# Minibinder mutations against an integration host factor-like protein

The binder covered a surface made of an alanine- and arginine-rich helix, a proline-containing N-terminal loop, and a patch of small side chains bordered by basic loops. This surface belonged to an integration host factor-like helix-two turn-helix domain-containing protein from Microbacteriaceae. All structures and binding effects described here were computed, not measured in experiments.

Target sequence: MKPPEVDRIAGSRAAVAARRARAEVKRQVASGDRTASEVLDAATAENPAEATLRVSELIASIPWLGPTRTARIMTDLGIAQSKRVGGLGVHQKERLRAFLVERQQLVDRHRAGERATVNAGGGGDHDGSDGSGRSADGDQPASGE

Starting binder sequence: QDFFDYLMDEYIQYVAAQGDPELFNKAMALVSEYDEKLAKIPEDDYEAIEALYEEYAAKMDELIAEHQ

Backbone model:
């Protein structure tokens, strides 16, 4: 494979593939197919999509975290808004991991509660739909209460 | 900007394919450095932006050449 300098055409196949791969990673986090912590740990030389993904995009893929909350979280964690997952320093990575673990526990607990409500005879269209969280999706696995 | 992302993606795809974690880590450090430099340049300062990504490309080419 030649160095990229030879192929400096805007919209190159490598760039399109990279954007598509990052979009798939975000979709997997949003759907619950992967946790954000799993993506953080996968951001190595073998996984350039995970490594080049912006931290803000990773956080914003987690349920109930929109752009405004994400920007605040980045500031609180001491992570520049432009930072990519593969560029995190050791201390930034540990702070982010701690946040992601705690957040995942909240998501898991909420999903277990909604699953139990659905199974226990409440088929209601109860809370969790806006502002405070996602709507119930009924068949998501969860570990929370 | 989008063009910096296109150039980064081309370099990172090439570097990742080399199978050298140390080279990859160095390339990601360069990306981080230039992400921060770009953030400080006004979006309408076209000359400064072009100079920046020429510098970035030169640094990446140098890094890759040292690997070989």
């Amino acid at each position: 494979m030649k160095p990229p300098e030879v192929d400096r055409i805007a919209g190159s196949r490598a760039a399109v593939a990279a954007r598509r791969a990052r979009a798939e990673v975000k979709r997997q986090v949003a759907s619950g197919d992967r946790t954000a912590s799993e993506v953080l740990d996968a951001a190595t030389a073998e996984n350039p999509a995970e490594a080049t993904l912006r931290v803000s995009e990773l956080i914003a893929s987690i349920p109930w975290l929109g752009p405004t909350r994400t920007a605040r979280i980045m500031t609180d964690l001491g992570i520049a808004q432009s930072k990519r997952v593969g560029g995190l320093g050791v201390h930034q990575k540990e702070r982010l991991r701690a946040f992601l673990v705690e957040r995942q526990q909240l998501v898991d607990r909420h999903r277990a509660g909604e699953r139990a409500t659905v199974n226990a005879g409440g088929g209601g269209d109860h809370d969790g739909s806006d502002g405070s969280g996602r709507s119930a999706d009924g068949d998501q696995p969860a570990s929370g209460e | 900007q989008d063009f910096f992302d296109y150039l980064m993606d081309e370099y990172i795809q090439y570097v990742a394919a080399q199978g050298d974690p140390e080279l990859f880590n160095k390339a990601m450090a360069l990306v981080s450095e230039y992400d921060e430099k770009l953030a400080k340049i006004p979006e309408d300062d076209y000359e400064a932006i072009e100079a920046l990504y020429e510098e970035y490309a030169a640094k990446m080419d140098e890094l890759i050449a040292e690997h070989q």

The 68-residue minibinder had three helices and met the target mainly through helices 1 and 2. Each mutant was compared with its parent, the best design up to that point, beginning with the starting binder.

## 1. D5L and D9N

The predicted affinity of D5L with D9N showed a steep decline from the parent. On binder helix 1, Asp5 had formed salt bridges with target Arg54 and Arg84, while Asp9 had paired with target Arg22 and rested against Ala15 and Ala18. The mutant could not be placed reliably on the target. Removing negative charge opposite these arginines was a plausible cause, although neither mutation was tested alone.

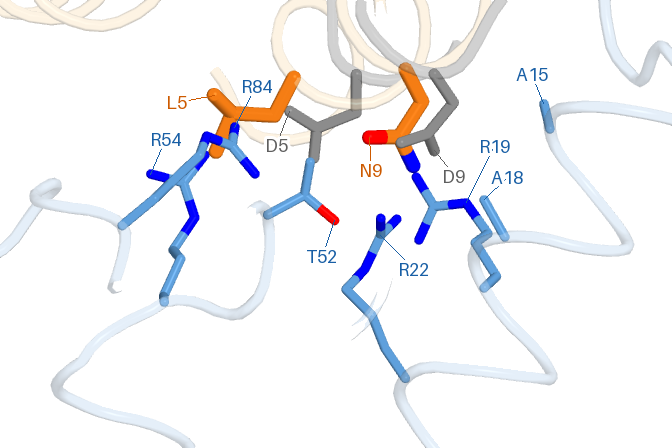
D5L and D9N laid onto the parent's pose near target Arg22, Arg54 and Arg84, with old side chains gray, new ones orange and target residues blue. These views use one predicted model apiece and draw its polar contacts as dashes; the text counts only contacts that most of the models share.

## 2. Y11T

The Y11T mutant was classified as affinity-reducing in the prediction. Tyr11, on binder helix 1, had lain against target Pro4, whereas threonine made no lasting contact. Aromatic rings stack well on proline, and the shorter side chain probably could not reach it. A new contact between binder Tyr6 and target Ser12 did not make up the difference.

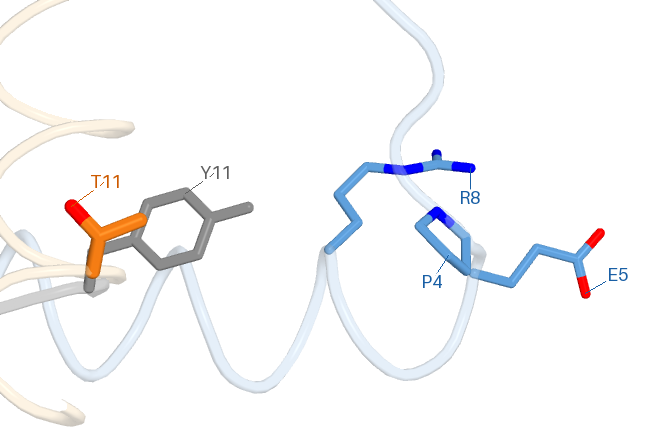
Y11T beside target Pro4, Glu5 and Arg8.

## 3. D9H and Y11F

After D9H and Y11F, the binder was predicted to bind far more loosely. Binder Asp9 had paired with target Arg22, and binder Tyr11 had touched Pro4, but no dependable complex emerged for the mutant. Phenylalanine kept an aromatic ring while histidine gave up the negative charge, making D9H the likelier culprit on chemical grounds alone.

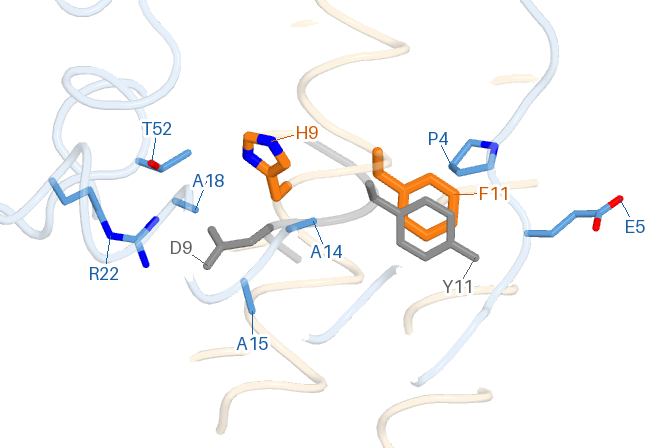
D9H and Y11F with target Pro4, Ala15, Ala18 and Arg22.

## 4. F24L

Bearing F24L, the binder was expected to bind the target much less strongly. Phe24, on binder helix 2, had covered target Thr44, Ala45 and Ala51; with leucine, the binding arrangement became uncertain. Hydrophobicity alone seemed insufficient here, perhaps because a broad, flat ring covered these small residues better than a branched chain could.

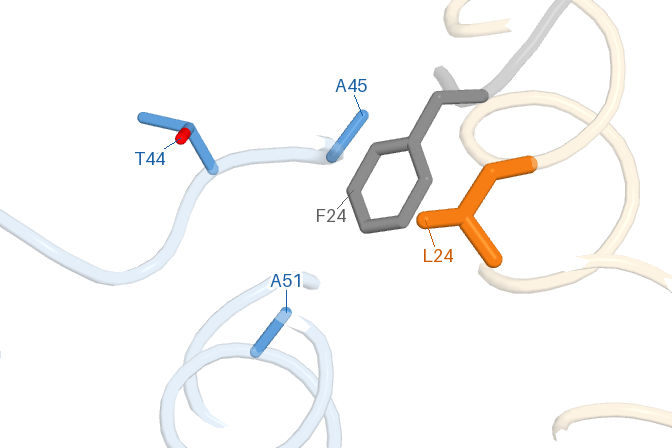
F24L next to target Thr44, Ala45 and Ala51.

## 5. L7Y and D35N

For L7Y with D35N, computed affinity fell far below the parent's. Leu7 on binder helix 1 had only grazed target Arg8, while Asp35 on helix 2 had formed salt bridges with target Arg54 and Arg84. The mutant had no well-defined placement. Asparagine preserved aspartate's size but not its charge, which could explain the loss, though the bulkier tyrosine may also have contributed.

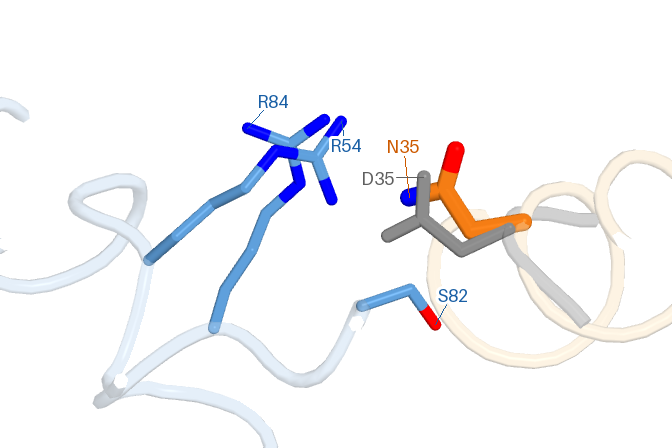
D35N laid onto the parent's pose near target Arg54, Ser82 and Arg84.

## 6. M8R and F24Y

The prediction classed M8R with F24Y as strongly affinity-reducing. Met8 on binder helix 1 had nestled against target Thr52 and Arg84, and binder Phe24 against Thr44, Ala45 and Ala51. The new complex was too uncertain to interpret. Arginine may have been repelled by target Arg84, and tyrosine's hydroxyl may have been costly to bury, but this mutant did not separate the effects.

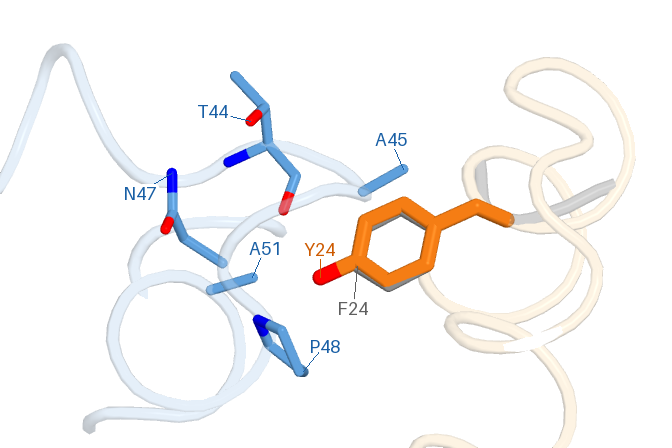
F24Y superimposed on the parent's pose, with target Thr44, Ala45, Pro48 and Ala51.

## 7. A16I

After A16I, modelled binding was much looser. Ala16 on binder helix 1 had sat against target Pro48, and the isoleucine mutant found no convincing fit. Alanine lets a helix approach a surface closely, so the larger, branched side chain probably lacked room.

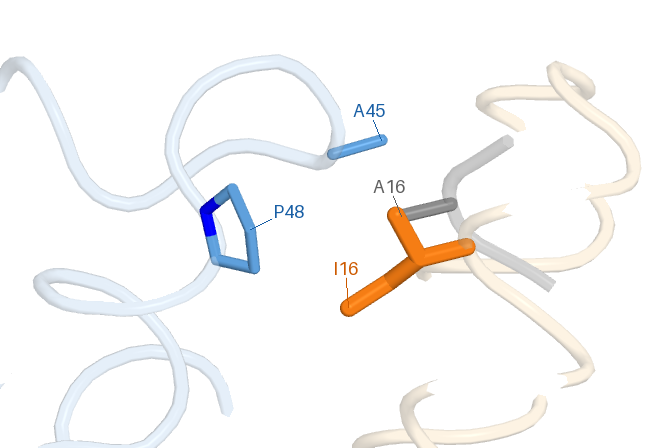
A16I near target Ala45 and Pro48.

## 8. D35E

With D35E, the binder was predicted to hold the target far less strongly. Binder Asp35 had bridged target Arg54 and Arg84, yet glutamate yielded no trustworthy complex despite carrying the same charge. This suggested that reach mattered: an extra methylene may have put the carboxylate out of register with the arginines.

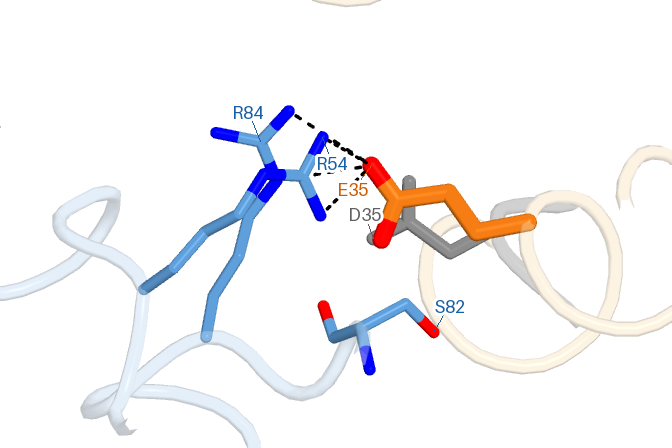
D35E with target Arg54, Ser82 and Arg84.

## 9. Y11E

Y11E brought a large decline from the parent in predicted affinity. Binder Tyr11 had leaned on target Pro4, while the glutamate mutant's position on the target was unresolved. As with threonine, losing the ring probably hurt. A negative charge near target Glu5 might explain why this loss was greater.

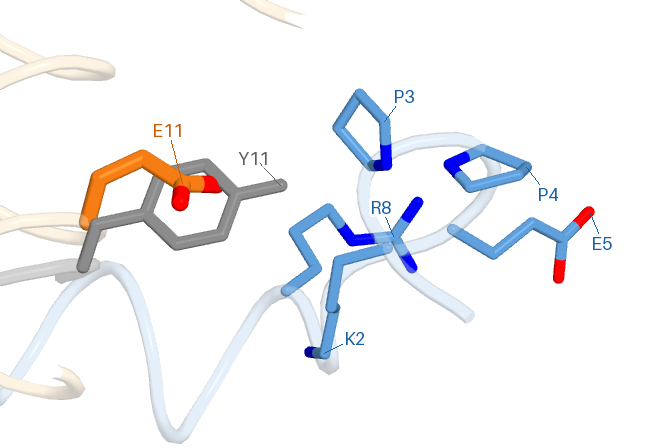
Y11E alongside target Lys2, Pro3, Pro4, Glu5 and Arg8.

## 10. Y14F

The Y14F mutant was classified as roughly neutral for computed affinity. Tyr14 on binder helix 1 had lain along target Met1, Lys2, Pro3 and Pro4, but phenylalanine kept no persistent contact. Those interactions apparently contributed little, possibly because chain ends tend to be mobile. The mutation was not kept.

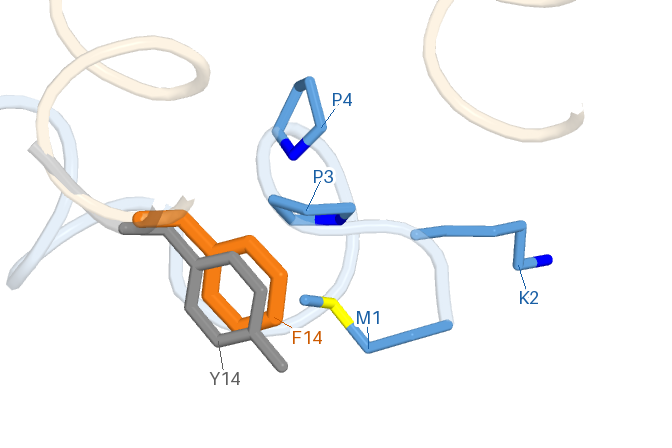
Y14F with target Met1, Lys2, Pro3 and Pro4.

## 11. I49L and D61N

After I49L and D61N, the binder was predicted to bind tighter. Both positions lay on binder helix 3. Asp61 had been close to the like charge of target Glu5, whereas Asn61 made no regular contact; position 49 had no stable contact before or after. Relief of charge repulsion was a reasonable explanation, but an effect of Leu49 within the binder could not be excluded. Both mutations were carried forward in the new parent.

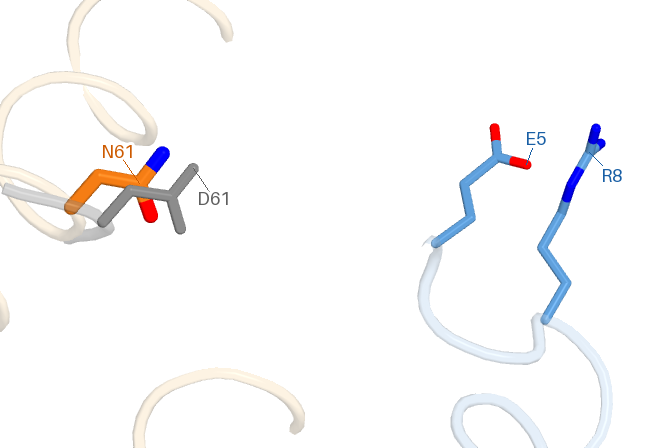
D61N near target Glu5 and Arg8.

## 12. M28Q

Bearing M28Q, the binder was expected to bind much less strongly than its new parent. There, Met28 on binder helix 2 had fitted against target Thr52, Arg84 and Gly86. No reliable binding mode was found with glutamine. Although similar in length, its polar amide was probably a poor substitute for methionine's nonpolar thioether.

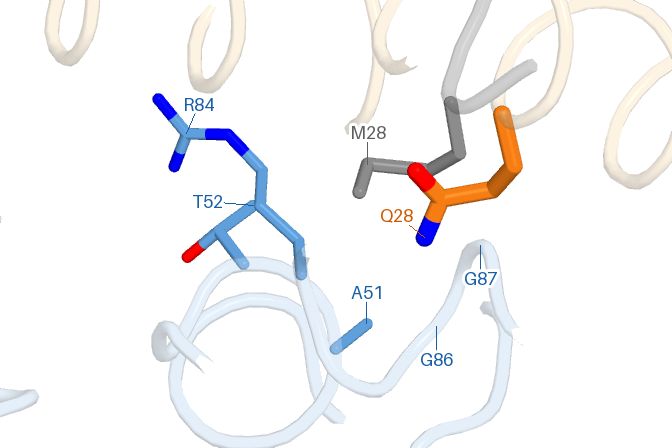
M28Q among target Ala51, Thr52, Arg84 and Gly86.

## 13. F24Y

With F24Y alone, predicted affinity dropped sharply from the parent's. Binder Phe24 had contacted target Thr44, Ala45, Pro48 and Ala51, and tyrosine left the complex ill-defined. A single added hydroxyl was therefore enough, presumably through crowding or burial without a hydrogen-bond partner. This also meant that mutant 6 could not establish whether M8R was harmful in itself.

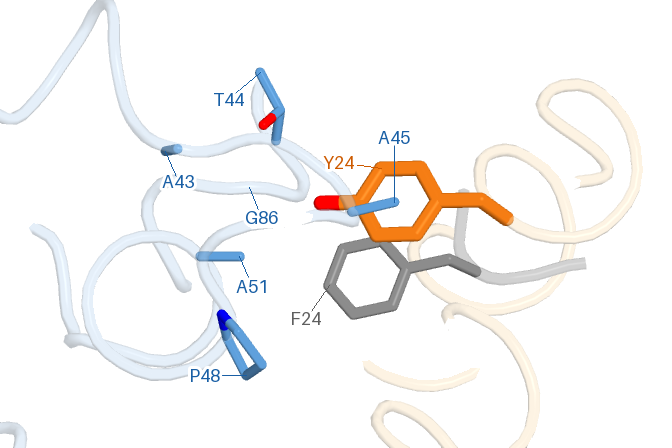
F24Y with target Thr44, Ala45, Pro48 and Ala51.

## 14. F24M and M28Y

The combination of F24M and M28Y was predicted to be strongly affinity-reducing. Binder Phe24 had occupied the patch around target Ala45 and Ala51, with binder Met28 against Thr52, Arg84 and Gly86. The mutant's contacts could not be assigned. Moving the aromatic ring one helical turn apparently failed to reproduce the parent's shape, though either mutation might have been responsible.

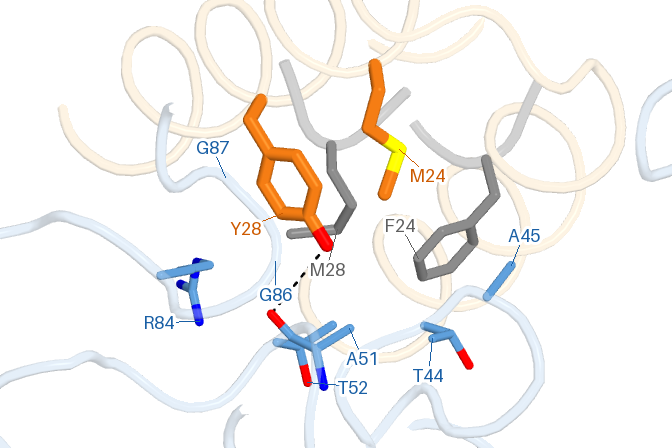
F24M and M28Y near target Thr44, Ala45, Ala51, Thr52, Arg84 and Gly86.

## 15. Q13N and F24D

After Q13N and F24D, computed binding was far looser. Gln13 on binder helix 1 had made no consistent contact, whereas Phe24 had covered target Thr44, Ala45, Pro48 and Ala51. The mutant settled into no clear orientation. Putting a short, charged residue on that largely nonpolar patch was the more probable cause, consistent with the other Phe24 replacements, but Q13N was not tested separately.

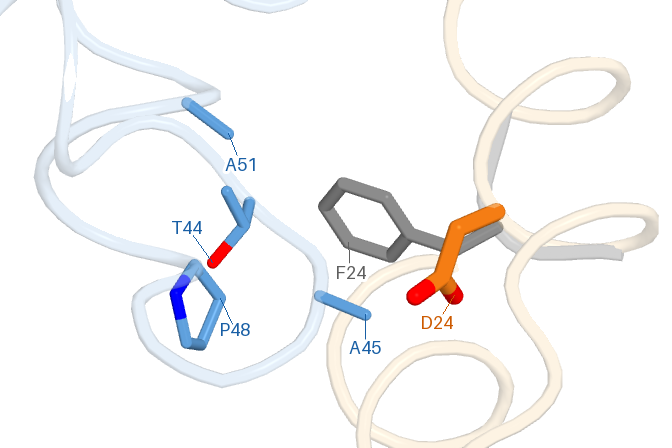
F24D laid onto the parent's pose beside target Thr44, Ala45, Pro48 and Ala51.

## 16. D9N and E10A

Carrying D9N and E10A, the binder was predicted to bind less strongly. Binder Asn9 still touched target Ala15 and Ala18, but a hydrogen bond replaced the salt bridge to Arg22. Next along helix 1, Glu10 had contacted target Gly11, while Ala10 met Pro4 instead. Binder Asp5 also gained a salt bridge with target Arg19. Losing the charge pairing with Arg22 may have outweighed that gain, although alanine's share remained unknown.

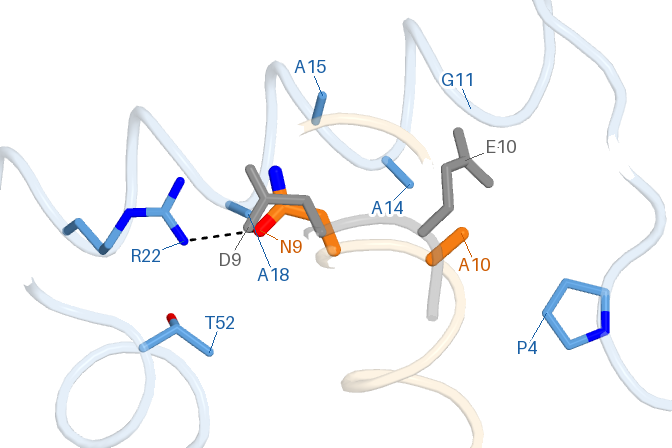
D9N and E10A with target Pro4, Gly11, Ala15, Ala18 and Arg22.

## 17. E10Q and A16P

E10Q with A16P produced a large decline from the parent in modelled affinity. Binder Gln10 retained glutamate's contact with target Gly11, but Pro16 lost the contact that alanine had made with target Pro48. Proline lacks the backbone hydrogen needed for helical hydrogen bonding and may have distorted helix 1. That pointed toward A16P without clearing E10Q.

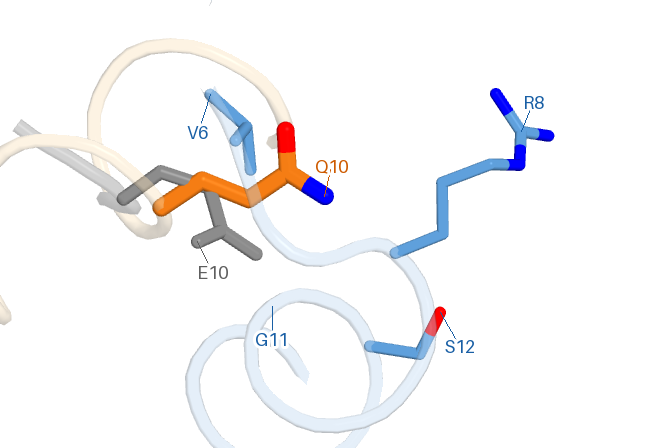
E10Q near target Val6, Arg8, Gly11 and Ser12.

## 18. E10I

The E10I mutant was classified as affinity-enhancing in the prediction. Binder Glu10 had rested against target Gly11; isoleucine kept that contact and also reached target Val6. A branched hydrocarbon probably suited the valine and the exposed glycine backbone better than a carboxylate did. This mutant became the parent, retaining I49L and D61N.

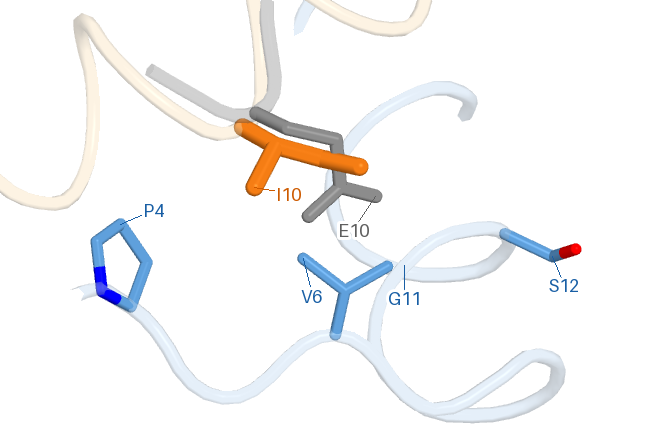
E10I beside target Pro4, Val6, Gly11 and Ser12.

## 19. E66A

After E66A, the binder was expected to bind about as before. Neither glutamate nor alanine at this position on binder helix 3 engaged the target consistently. Binder Phe24 lost its contact with target Pro48, a change that nothing at position 66 explained. The mutation was not retained.

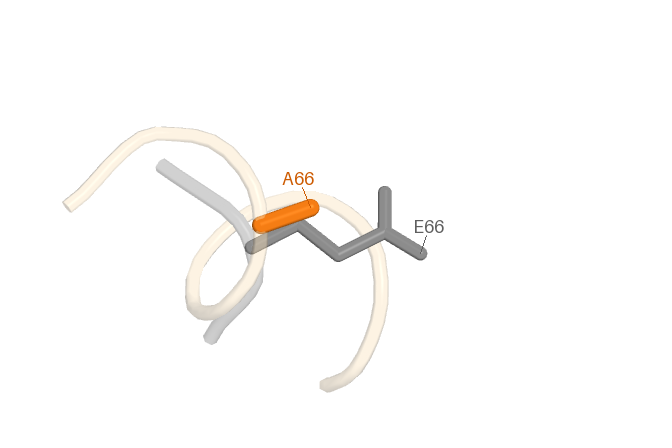
E66A, with no target residue close enough to be drawn.

## The final design and what the target favored

The best design was mutant 18, which carried E10I, I49L and D61N. It was predicted to bind far better than the starting binder, and its interface was modelled with confidence.

Final binder sequence: QDFFDYLMDIYIQYVAAQGDPELFNKAMALVSEYDEKLAKIPEDDYEALEALYEEYAAKMNELIAEHQ

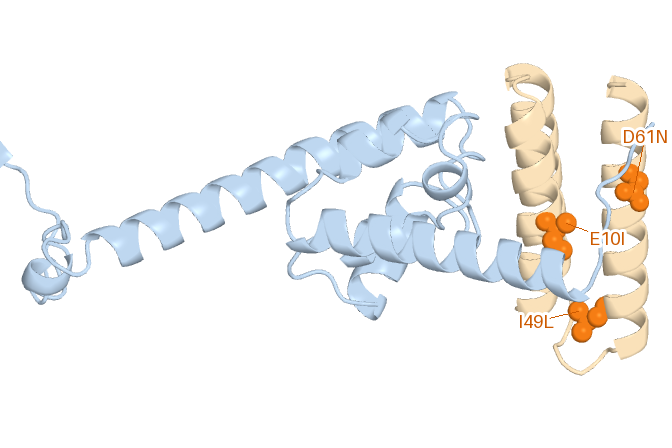
The whole final complex, with the target pale blue, the binder pale orange and the side chains changed by E10I, I49L and D61N as orange spheres.

The predictions favored acidic binder residues opposite the target's basic ones: Asp5 and Asp35 against Arg54 and Arg84, and Asp9 against Arg22. At position 35, even glutamate was strongly disfavored. Evidence for Asp5 and Asp9 came only from double mutants, and binder Glu36, which paired with target Lys83 in the final complex, was never varied.

Alongside these charges, the predictions favored closely fitted nonpolar side chains. Binder Phe24, over target Thr44, Ala45, Pro48 and Ala51, outperformed every replacement tried. The other preferred binder residues were flexible Met28 near target Thr52 and Gly86, small Ala16 against Pro48, aromatic Tyr11 against Pro4, and hydrophobic Ile10 against Val6 and Gly11. Binder Tyr6, Met8, Ile12 and Gln13 completed the interface, though their individual contributions were not established.

The changes to avoid, according to the predictions, were adding polarity at binder positions 24 or 28, removing the rings at 11 or 24, adding bulk at 16, and probably neutralizing the aspartates that faced arginines. A neutral residue at binder position 61, near target Glu5, appeared preferable, although it was only tested together with I49L. Positions 14 and 66 each tolerated the one replacement tried, without a clear predicted gain.